A minibinder for a bacterial lactoylglutathione lyase family enzyme

The surface this binder covers is mostly β-strand, with an adjoining helix and loop, and it mixes valines and aromatic rings with charged and polar side chains. It belongs to a bacterial catechol 2,3-dioxygenase-like enzyme of the lactoylglutathione lyase family, possibly one domain of a larger protein. Structures and binding effects here are all computed by a model, and none is measured.

Target sequence: MDYRIEVVTLPVSDVDVSLAFYRSLGFSVDVDYHPRDGFRVVQVTPPGSACSIQFGEGLTDAAPGSARTNYLVVDDLEAAHRELVANGIKIGDIQHKEPIDTWAGELVPGLDPERRPHASMAELSDPDGNTWTLQEINNR

Starting binder, 89 residues: GAEELLRRLRRHAATDADFERFARKFRRLYRRYPEYRPLFENFLRTLVRSLEEDGSGKKLTFEELDGALRRYRLFMRRYHGANDPAMFQ

This is the structural model for those sequences.
Amino acid sequence: MDYRIEVVTLPVSDVDVSLAFYRSLGFSVDVDYHPRDGFRVVQVTPPGSACSIQFGEGLTDAAPGSARTNYLVVDDLEAAHRELVANGIKIGDIQHKEPIDTWAGELVPGLDPERRPHASMAELSDPDGNTWTLQEINNR
Amino acid sequence: GAEELLRRLRRHAATDADFERFARKFRRLYRRYPEYRPLFENFLRTLVRSLEEDGSGKKLTFEELDGALRRYRLFMRRYHGANDPAMFQ
Repeated sequence: MDYRIEVVTLPVSDVDVSLAFYRSLGFSVDVDYHPRDGFRVVQVTPPGSACSIQFGEGLTDAAPGSARTNYLVVDDLEAAHRELVANGIKIGDIQHKEPIDTWAGELVPGLDPERRPHASMAELSDPDGNTWTLQEINNR
Repeated sequence: GAEELLRRLRRHAATDADFERFARKFRRLYRRYPEYRPLFENFLRTLVRSLEEDGSGKKLTFEELDGALRRYRLFMRRYHGANDPAMFQ
């Protein structure tokens, strides 16, 4: 049986603040449904992703900001990083793993010189402290 | 109403042909399912406000507009029991 992750929930505090943040990453807004106090669903989709992210009111008991160490992947990390900085997003410096295949390896400043898949990354946090590792996979 | 929201959406479509193709599909669903019109209006309102607030001047193809509609219709199925397979044709 094949499975697909369709929607994941991020725990947030201020839904409008979170929505503005994910829009600034270029995510499309699919849903903003607020039929009554205490219940709101916002769904956003990263460009090119089959999986969407949702957040809101009354969706989860998880503490705001507790969804840490999730991954977003891009073809061109340097271009993505520039766009995010230009949009005022706080994003960490680009780093790469060296050696790439060791768990004990260290993060070294800058892009991987060979632009190997999964070698280069930058960390970003949303307003509640949910974290994403933005990682380069296909530079072409 | 829905027609005013469609008029605003037109400004954000990549071409008139993209918009007209999307609008025909949307109007068909809107007319066929009167019990879900508030949700279809919420969809259009959400999409239009997002595009207007974005300010980037981005224009959407039919595929992007249709993808947005498809994601909203799947949301309708998950939360409101809108299970009629014809809604996804």

The binder meets the target with its third and fourth helices. The third runs past the target's Tyr33, Asp32, Val31, Val29 and Arg23, while the fourth reaches a patch that includes the target's Asp30, Val31, Tyr33, Val41 and Glu6. Each candidate adds mutations to the working design, meaning the best design so far, and is compared with it. Mutations are always in the binder.

1. With Glu53→Ala and Arg71→Ala, predicted affinity decreases. The binder's Glu53 forms a salt bridge with the target's Arg23, which alanine only grazes. Its Arg71 pairs with the target's Asp30 and hydrogen bonds to target residues Ser28 and Thr45, whereas Ala71 merely rests against Asp30. Losing these polar links probably explains the decrease, though the cost cannot be divided between the two mutations. The starting binder remains the working design.

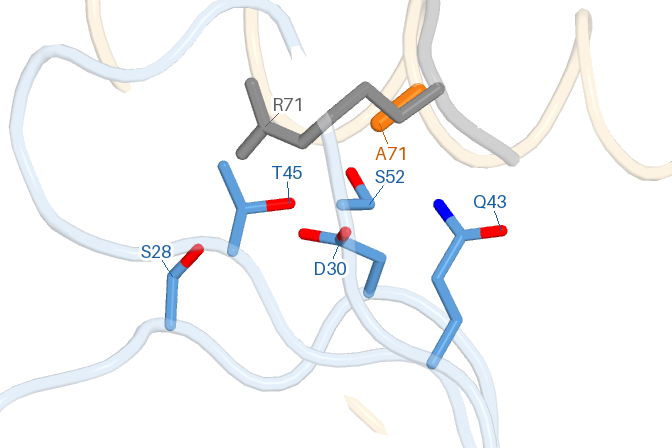
Arg71→Ala near the target's Ser28, Asp30 and Thr45, with the old side chain in gray, the new one in orange and target residues in blue. Each close-up shows one of several predicted models, with close polar atoms joined by dashes; the text counts only contacts that most of the models share.

2. Leu39→Ser together with Thr46→Pro is predicted to impair binding severely. In the binder's third helix, Leu39 lies against the target's Tyr33, and Thr46 against its Val31 and Asp32. The candidate cannot be placed reliably on the target, so its contacts are unknown. Serine offers less nonpolar surface and proline tends to disrupt helices, and either could contribute. Both are discarded.

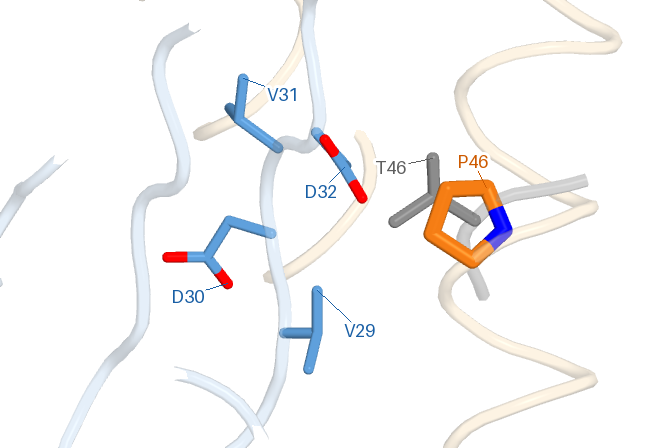
Thr46→Pro beside the target's Val29, Asp30, Val31 and Asp32.

3. This candidate carries Thr46→Lys and Tyr79→Leu, and its predicted affinity is lower. The binder's Lys46 gains a salt bridge to the target's Asp32 but gives up threonine's contact with the target's Val31. Leu79 keeps tyrosine's contact with the target's Phe39 and also reaches its Tyr33. These apparent gains do not explain the result, a reminder that an added salt bridge need not pay off. Neither mutation is kept.

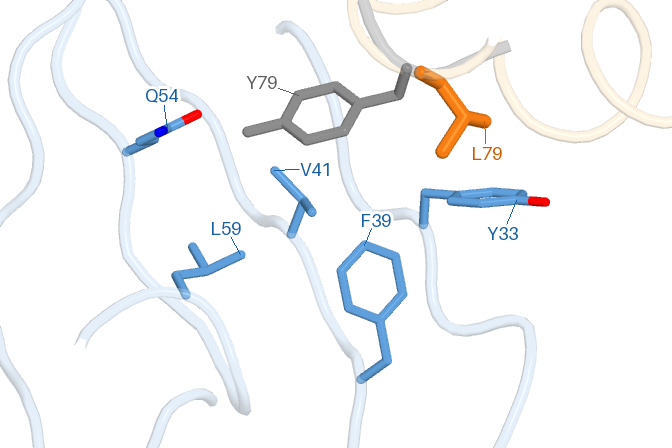
Tyr79→Leu among the target's Tyr33, Phe39 and Val41.

4. Combining Tyr72→Trp with Phe75→Glu makes predicted affinity far lower. The binder's Tyr72 sits on the target's Val31, and Phe75 fits against target residues Val31, Tyr33 and Val41. No dependable bound structure emerges after the change. Putting a charge into that hydrophobic patch is a likely cause, although the larger tryptophan may also fit poorly. The original rings stay.

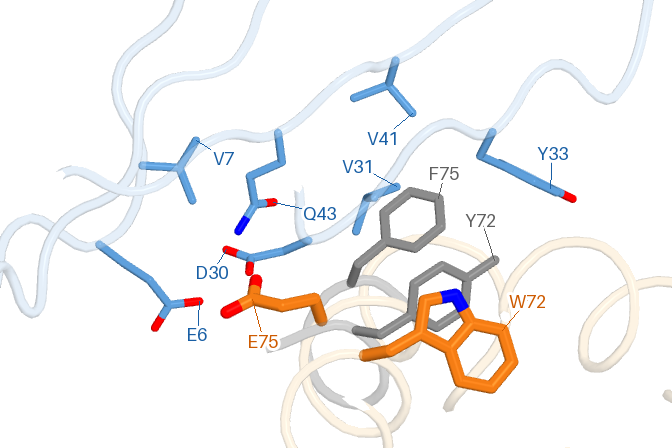
Phe75→Glu and Tyr72→Trp near the target's Val31, Tyr33 and Val41.

5. Leu39→Ala with Glu53→Ser lowers predicted affinity. The binder's Ala39 no longer holds steady contact with the target's Tyr33, and Ser53 offers the target's Arg23 a hydrogen bond in place of a salt bridge. Elsewhere, the binder's Phe88 comes to lie against Tyr33, apparently without making up for the lost packing and charge pairing. The working design is unchanged.

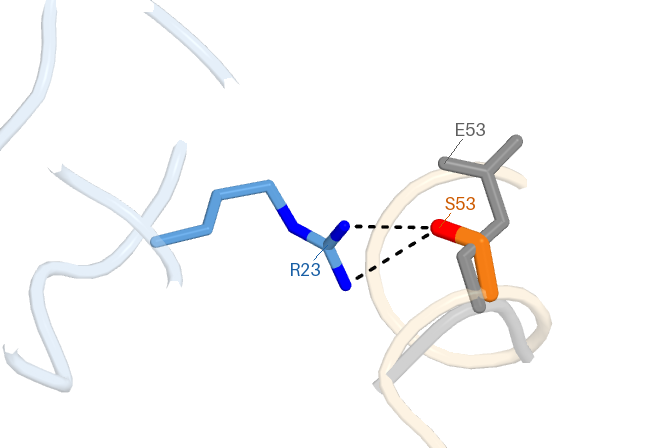
Glu53→Ser beside the target's Arg23.

6. After Phe43→His and Thr46→Ile, predicted affinity decreases sharply. The binder's Phe43 only brushes the target's Asp30, while Thr46 lies on the target's Val31 and Asp32. The candidate's placement is too uncertain to read contacts from. Histidine might disturb the binder's own packing, or isoleucine might suit the partly polar site less well than threonine. Both are dropped.

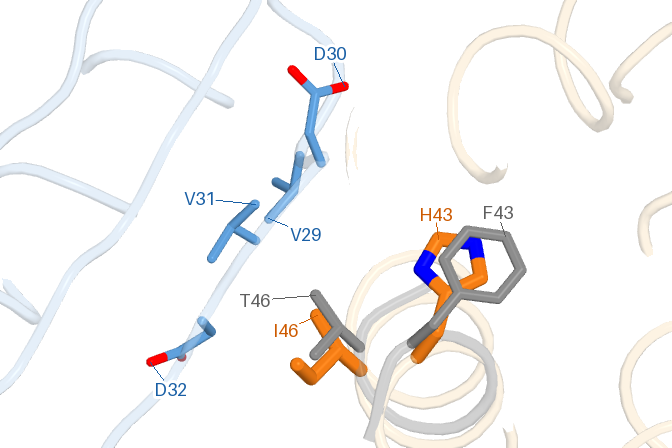
Thr46→Ile and Phe43→His near the target's Asp30, Val31 and Asp32.

7. Phe19→Tyr paired with Ala68→Ile is predicted to improve binding. Position 19, in the binder's second helix, has no lasting target contact with either ring. In the fourth helix, Ile68 reaches the target's Ser28 and Asp30, where alanine made no steady contact. Filling that space is the more plausible source of the gain, though the mutations are not tested separately. A backbone hydrogen bond between the binder's Ser50 and the target's Arg23 disappears. Both mutations enter the working design.

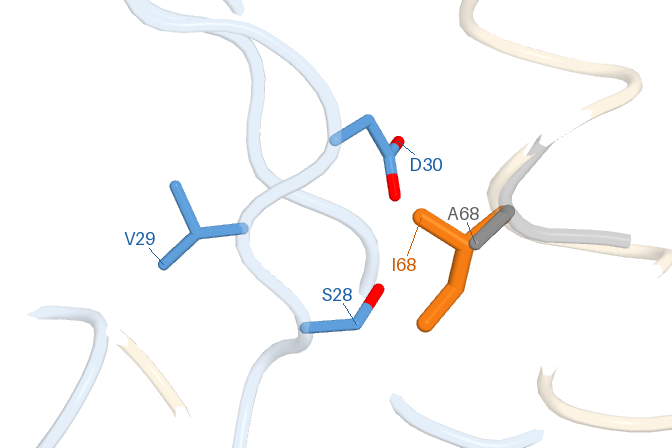
Ala68→Ile beside the target's Ser28, Val29 and Asp30.

8. With His80→Phe alone, predicted affinity increases. Both the old and new rings, at the end of the binder's fourth helix, lie against the target's Tyr33. The contact partner is the same, so the gain presumably comes from a more hydrophobic ring, which is easier to bury against tyrosine. Phe80 is carried forward.

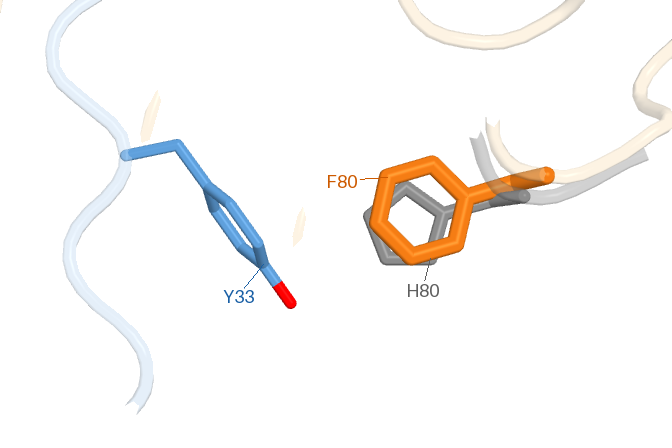
His80→Phe next to the target's Tyr33.

9. Asn42→Arg and Glu53→Gln together give a much lower predicted affinity. The binder's Asn42 hydrogen bonds to the backbone of the target's Asp32 and touches its Tyr33, and arginine keeps only the Tyr33 contact. Uncharged Gln53 scarcely reaches the target's Arg23. The binder's Thr46 also loses its contact with the target's Val31 and a hydrogen bond to the Asp32 backbone, and Ile68 leaves the target's Asp30. This suggests a wider loosening of the interface, and the pair is rejected.

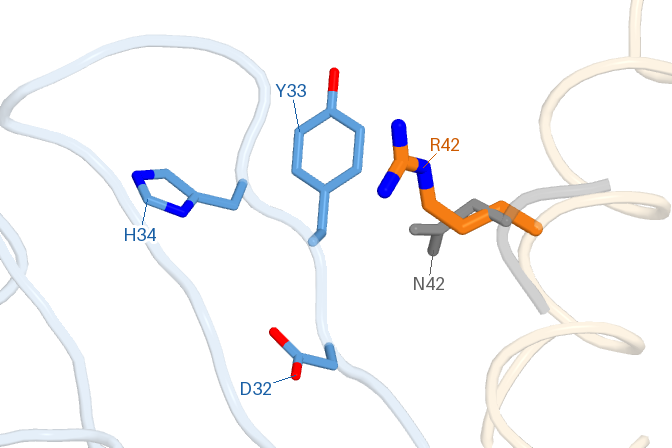
Asn42→Arg near the target's Asp32, Tyr33 and His34.

10. For Tyr79→Trp with Phe80→Leu, predicted affinity is about the same. The binder's Trp79 keeps the hydrogen bond that tyrosine makes to the target's Gln54 in the working design, and adds packing against target residues Phe39, Val41 and Leu59. Leu80 still meets the target's Tyr33. However, the binder's Thr46 loses its contact with the target's Val31 and its hydrogen bond to the target's Asp32 backbone. Gains and losses may cancel, and the working design stands.

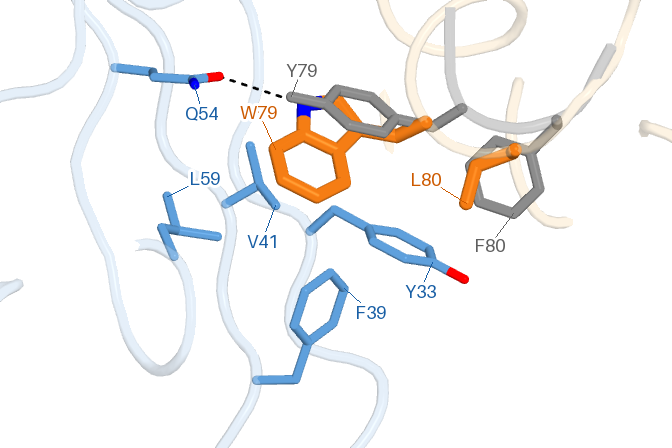
Tyr79→Trp and Phe80→Leu with the target's Tyr33, Phe39, Val41, Gln54 and Leu59.

11. Ile68→Val plus Arg78→His leaves predicted affinity essentially unchanged. The shorter Val68 only skims the target's Val29 and Asp30, giving up isoleucine's packing. The binder's Arg78 has a salt bridge to the target's Glu6 and a hydrogen bond to its Gln43, while histidine makes just a hydrogen bond to Glu6. The binder's Tyr79 gains packing on the target's Phe39 and Val41, which may compensate. Neither mutation is adopted.

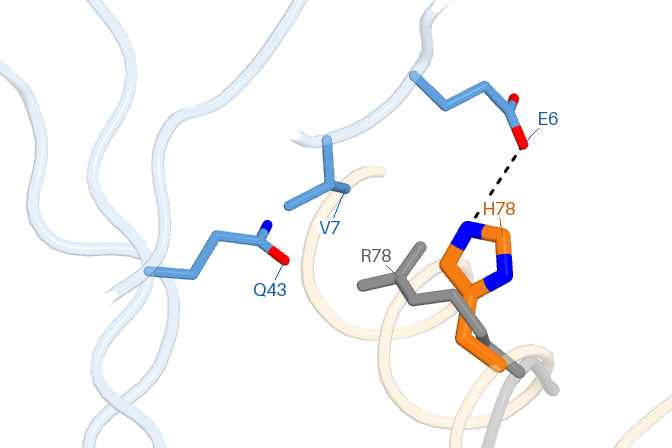
Arg78→His near the target's Glu6, Val7 and Gln43.

12. Asn42→Met with Thr46→Trp is predicted to impair binding greatly. The binder's Met42 still touches the target's Tyr33 and Trp46 still touches its Asp32, but both hydrogen bonds to the Asp32 backbone are gone, as is packing on the target's Val31. Farther along the helix, Ser50 parts from the target's Val29 and Glu53 loses its salt bridge to the target's Arg23. Bulkier side chains may be pushing this helix off the strand. Both are discarded.

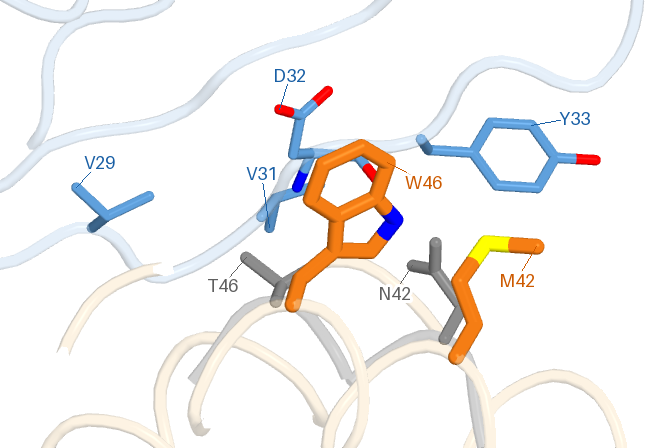
Thr46→Trp and Asn42→Met near the target's Val31, Asp32 and Tyr33.

13. Ala86→Glu makes no appreciable difference to predicted affinity. This position lies in a loop near the binder's C-terminus, and neither side chain makes steady contact with the target, so the added charge probably has little to act on. The working design keeps alanine.

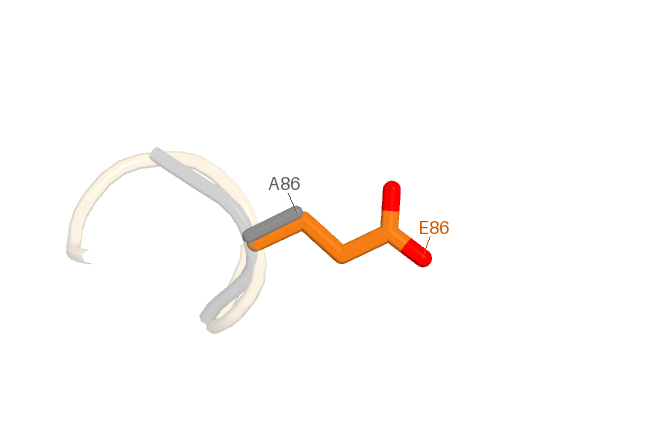
Ala86→Glu, with no target residue close enough to be drawn.

14. With Lys25→Arg and Ser50→Thr, predicted affinity is higher. Position 25, in the binder's second helix, has no steady target contact before or after. Thr50 packs against the target's Val29, as serine does, and regains the backbone hydrogen bond with the target's Arg23, although the binder's Thr46 loses touch with the target's Val31. Threonine's extra methyl group may seat this part of the helix better, but a contribution from Arg25 cannot be excluded. Both join the working design.

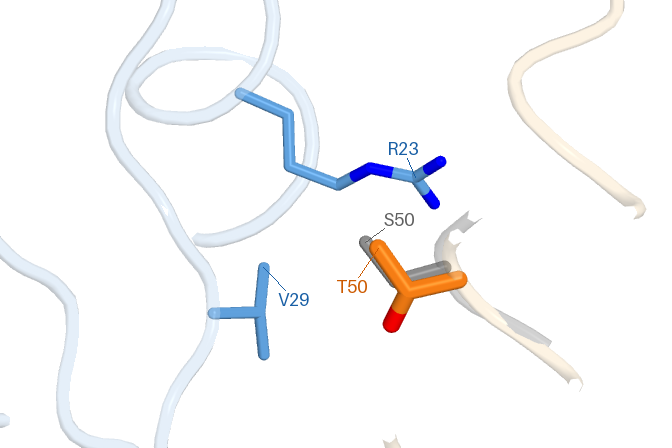
Ser50→Thr beside the target's Arg23 and Val29.

15. On introducing Asp54→Phe and Arg71→Phe, predicted affinity decreases steeply. The binder's Phe54 packs against the target's Ala20 and Arg23, where aspartate only grazed Arg23. Phe71 lies on target residues Asp30, Thr45 and Ala50 and makes a backbone hydrogen bond with the target's Gln43, but lacks arginine's salt bridge and side-chain hydrogen bonds. The binder's Thr46 regains the target's Val31, while Thr50 and Glu53 lose their bonds to Arg23. Extra packing seems a poor substitute for those polar links, and neither ring is retained.

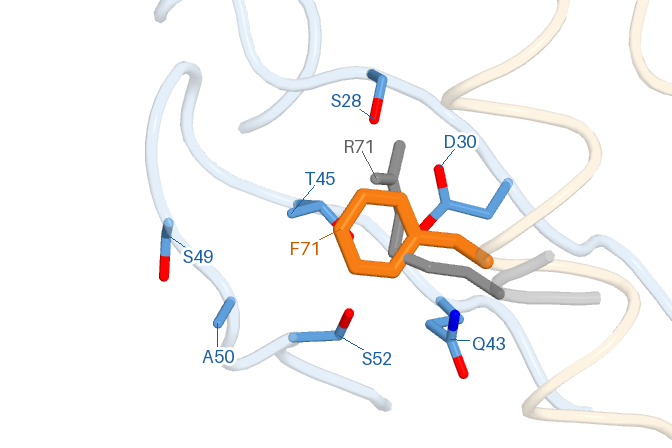
Arg71→Phe among the target's Ser28, Asp30, Gln43, Thr45 and Ala50.

16. The single mutation Tyr72→Lys makes predicted affinity much lower. The binder's tyrosine rests on the target's Val31, whereas lysine makes only glancing contact with that valine and the neighboring Asp30. The binder's Thr46 also loses its packing on the target's Asp32. A flexible, charged chain probably cannot replace the ring's broad surface, even with an acidic residue nearby. Tyr72 stays.

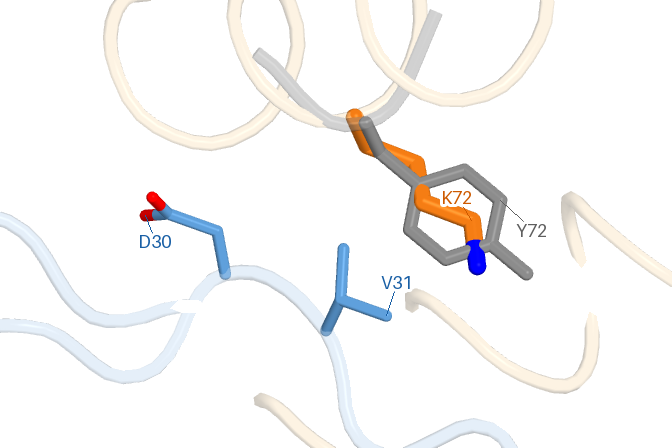
Tyr72→Lys near the target's Asp30 and Val31.

17. Leu39→Lys is predicted to impair binding. The binder's lysine still lies against the target's Tyr33, so the contacts alone do not explain the loss. Leucine's branched, nonpolar side chain may cover the ring better, which would also fit the earlier results with serine and alanine. The working design keeps Leu39.

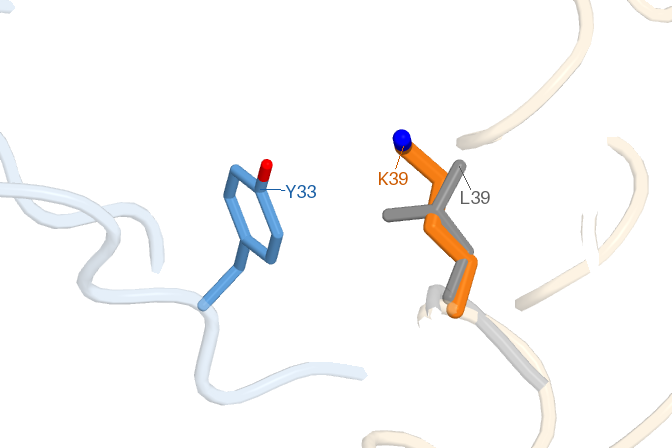
Leu39→Lys next to the target's Tyr33.

The best design overall is candidate 14, which carries Phe19→Tyr, Lys25→Arg, Ser50→Thr, Ala68→Ile and His80→Phe. Its predicted affinity is far higher than that of the starting binder, and its interface is modelled with confidence.

Final sequence: GAEELLRRLRRHAATDADYERFARRFRRLYRRYPEYRPLFENFLRTLVRTLEEDGSGKKLTFEELDGILRRYRLFMRRYFGANDPAMFQ

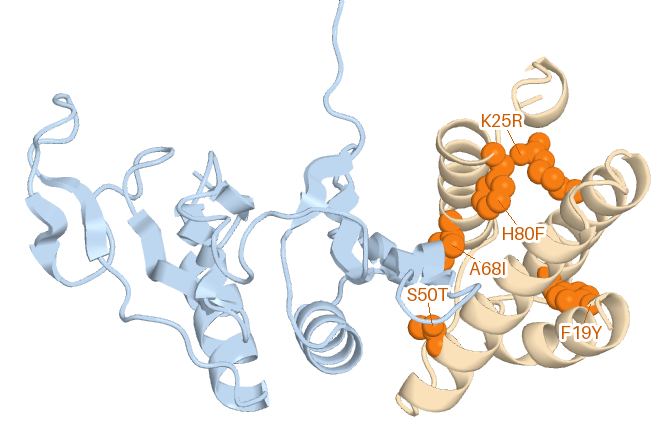
The whole final complex, with the target in pale blue, the binder in pale orange and side chains that differ from the start as orange spheres.

Against this target, the predictions favor nonpolar cover for the patch formed by its Val31, Tyr33 and Val41. The binder supplies this with Leu39, Tyr72, Phe75 and Phe80. Single mutations give the clearest evidence, supporting phenylalanine over histidine at 80, tyrosine over lysine at 72 and leucine over lysine at 39. The case for Phe75 rests on its contacts and one paired change.

Around that patch, the predictions favor matched charges: binder Arg71 with target Asp30, and binder Glu53 with target Arg23. Every candidate that replaces either has lower predicted affinity, though always with a second mutation present. The final model also pairs binder Arg49 with target Asp32, which is untested, and binder Arg78 with target Glu6, which seems more replaceable. Along the third helix, compact polar side chains are preferred, with Asn42 bonding to the target's Asp32 backbone, Thr46 resting on Asp32 and Thr50 on the target's Val29. Ile68 usefully appears to fill space beside the target's Asp30.

The predictions argue against charges on the hydrophobic patch, bulky side chains at binder positions 42 and 46, proline at 46, and trading the salt bridges at 53 and 71 for neutral contacts.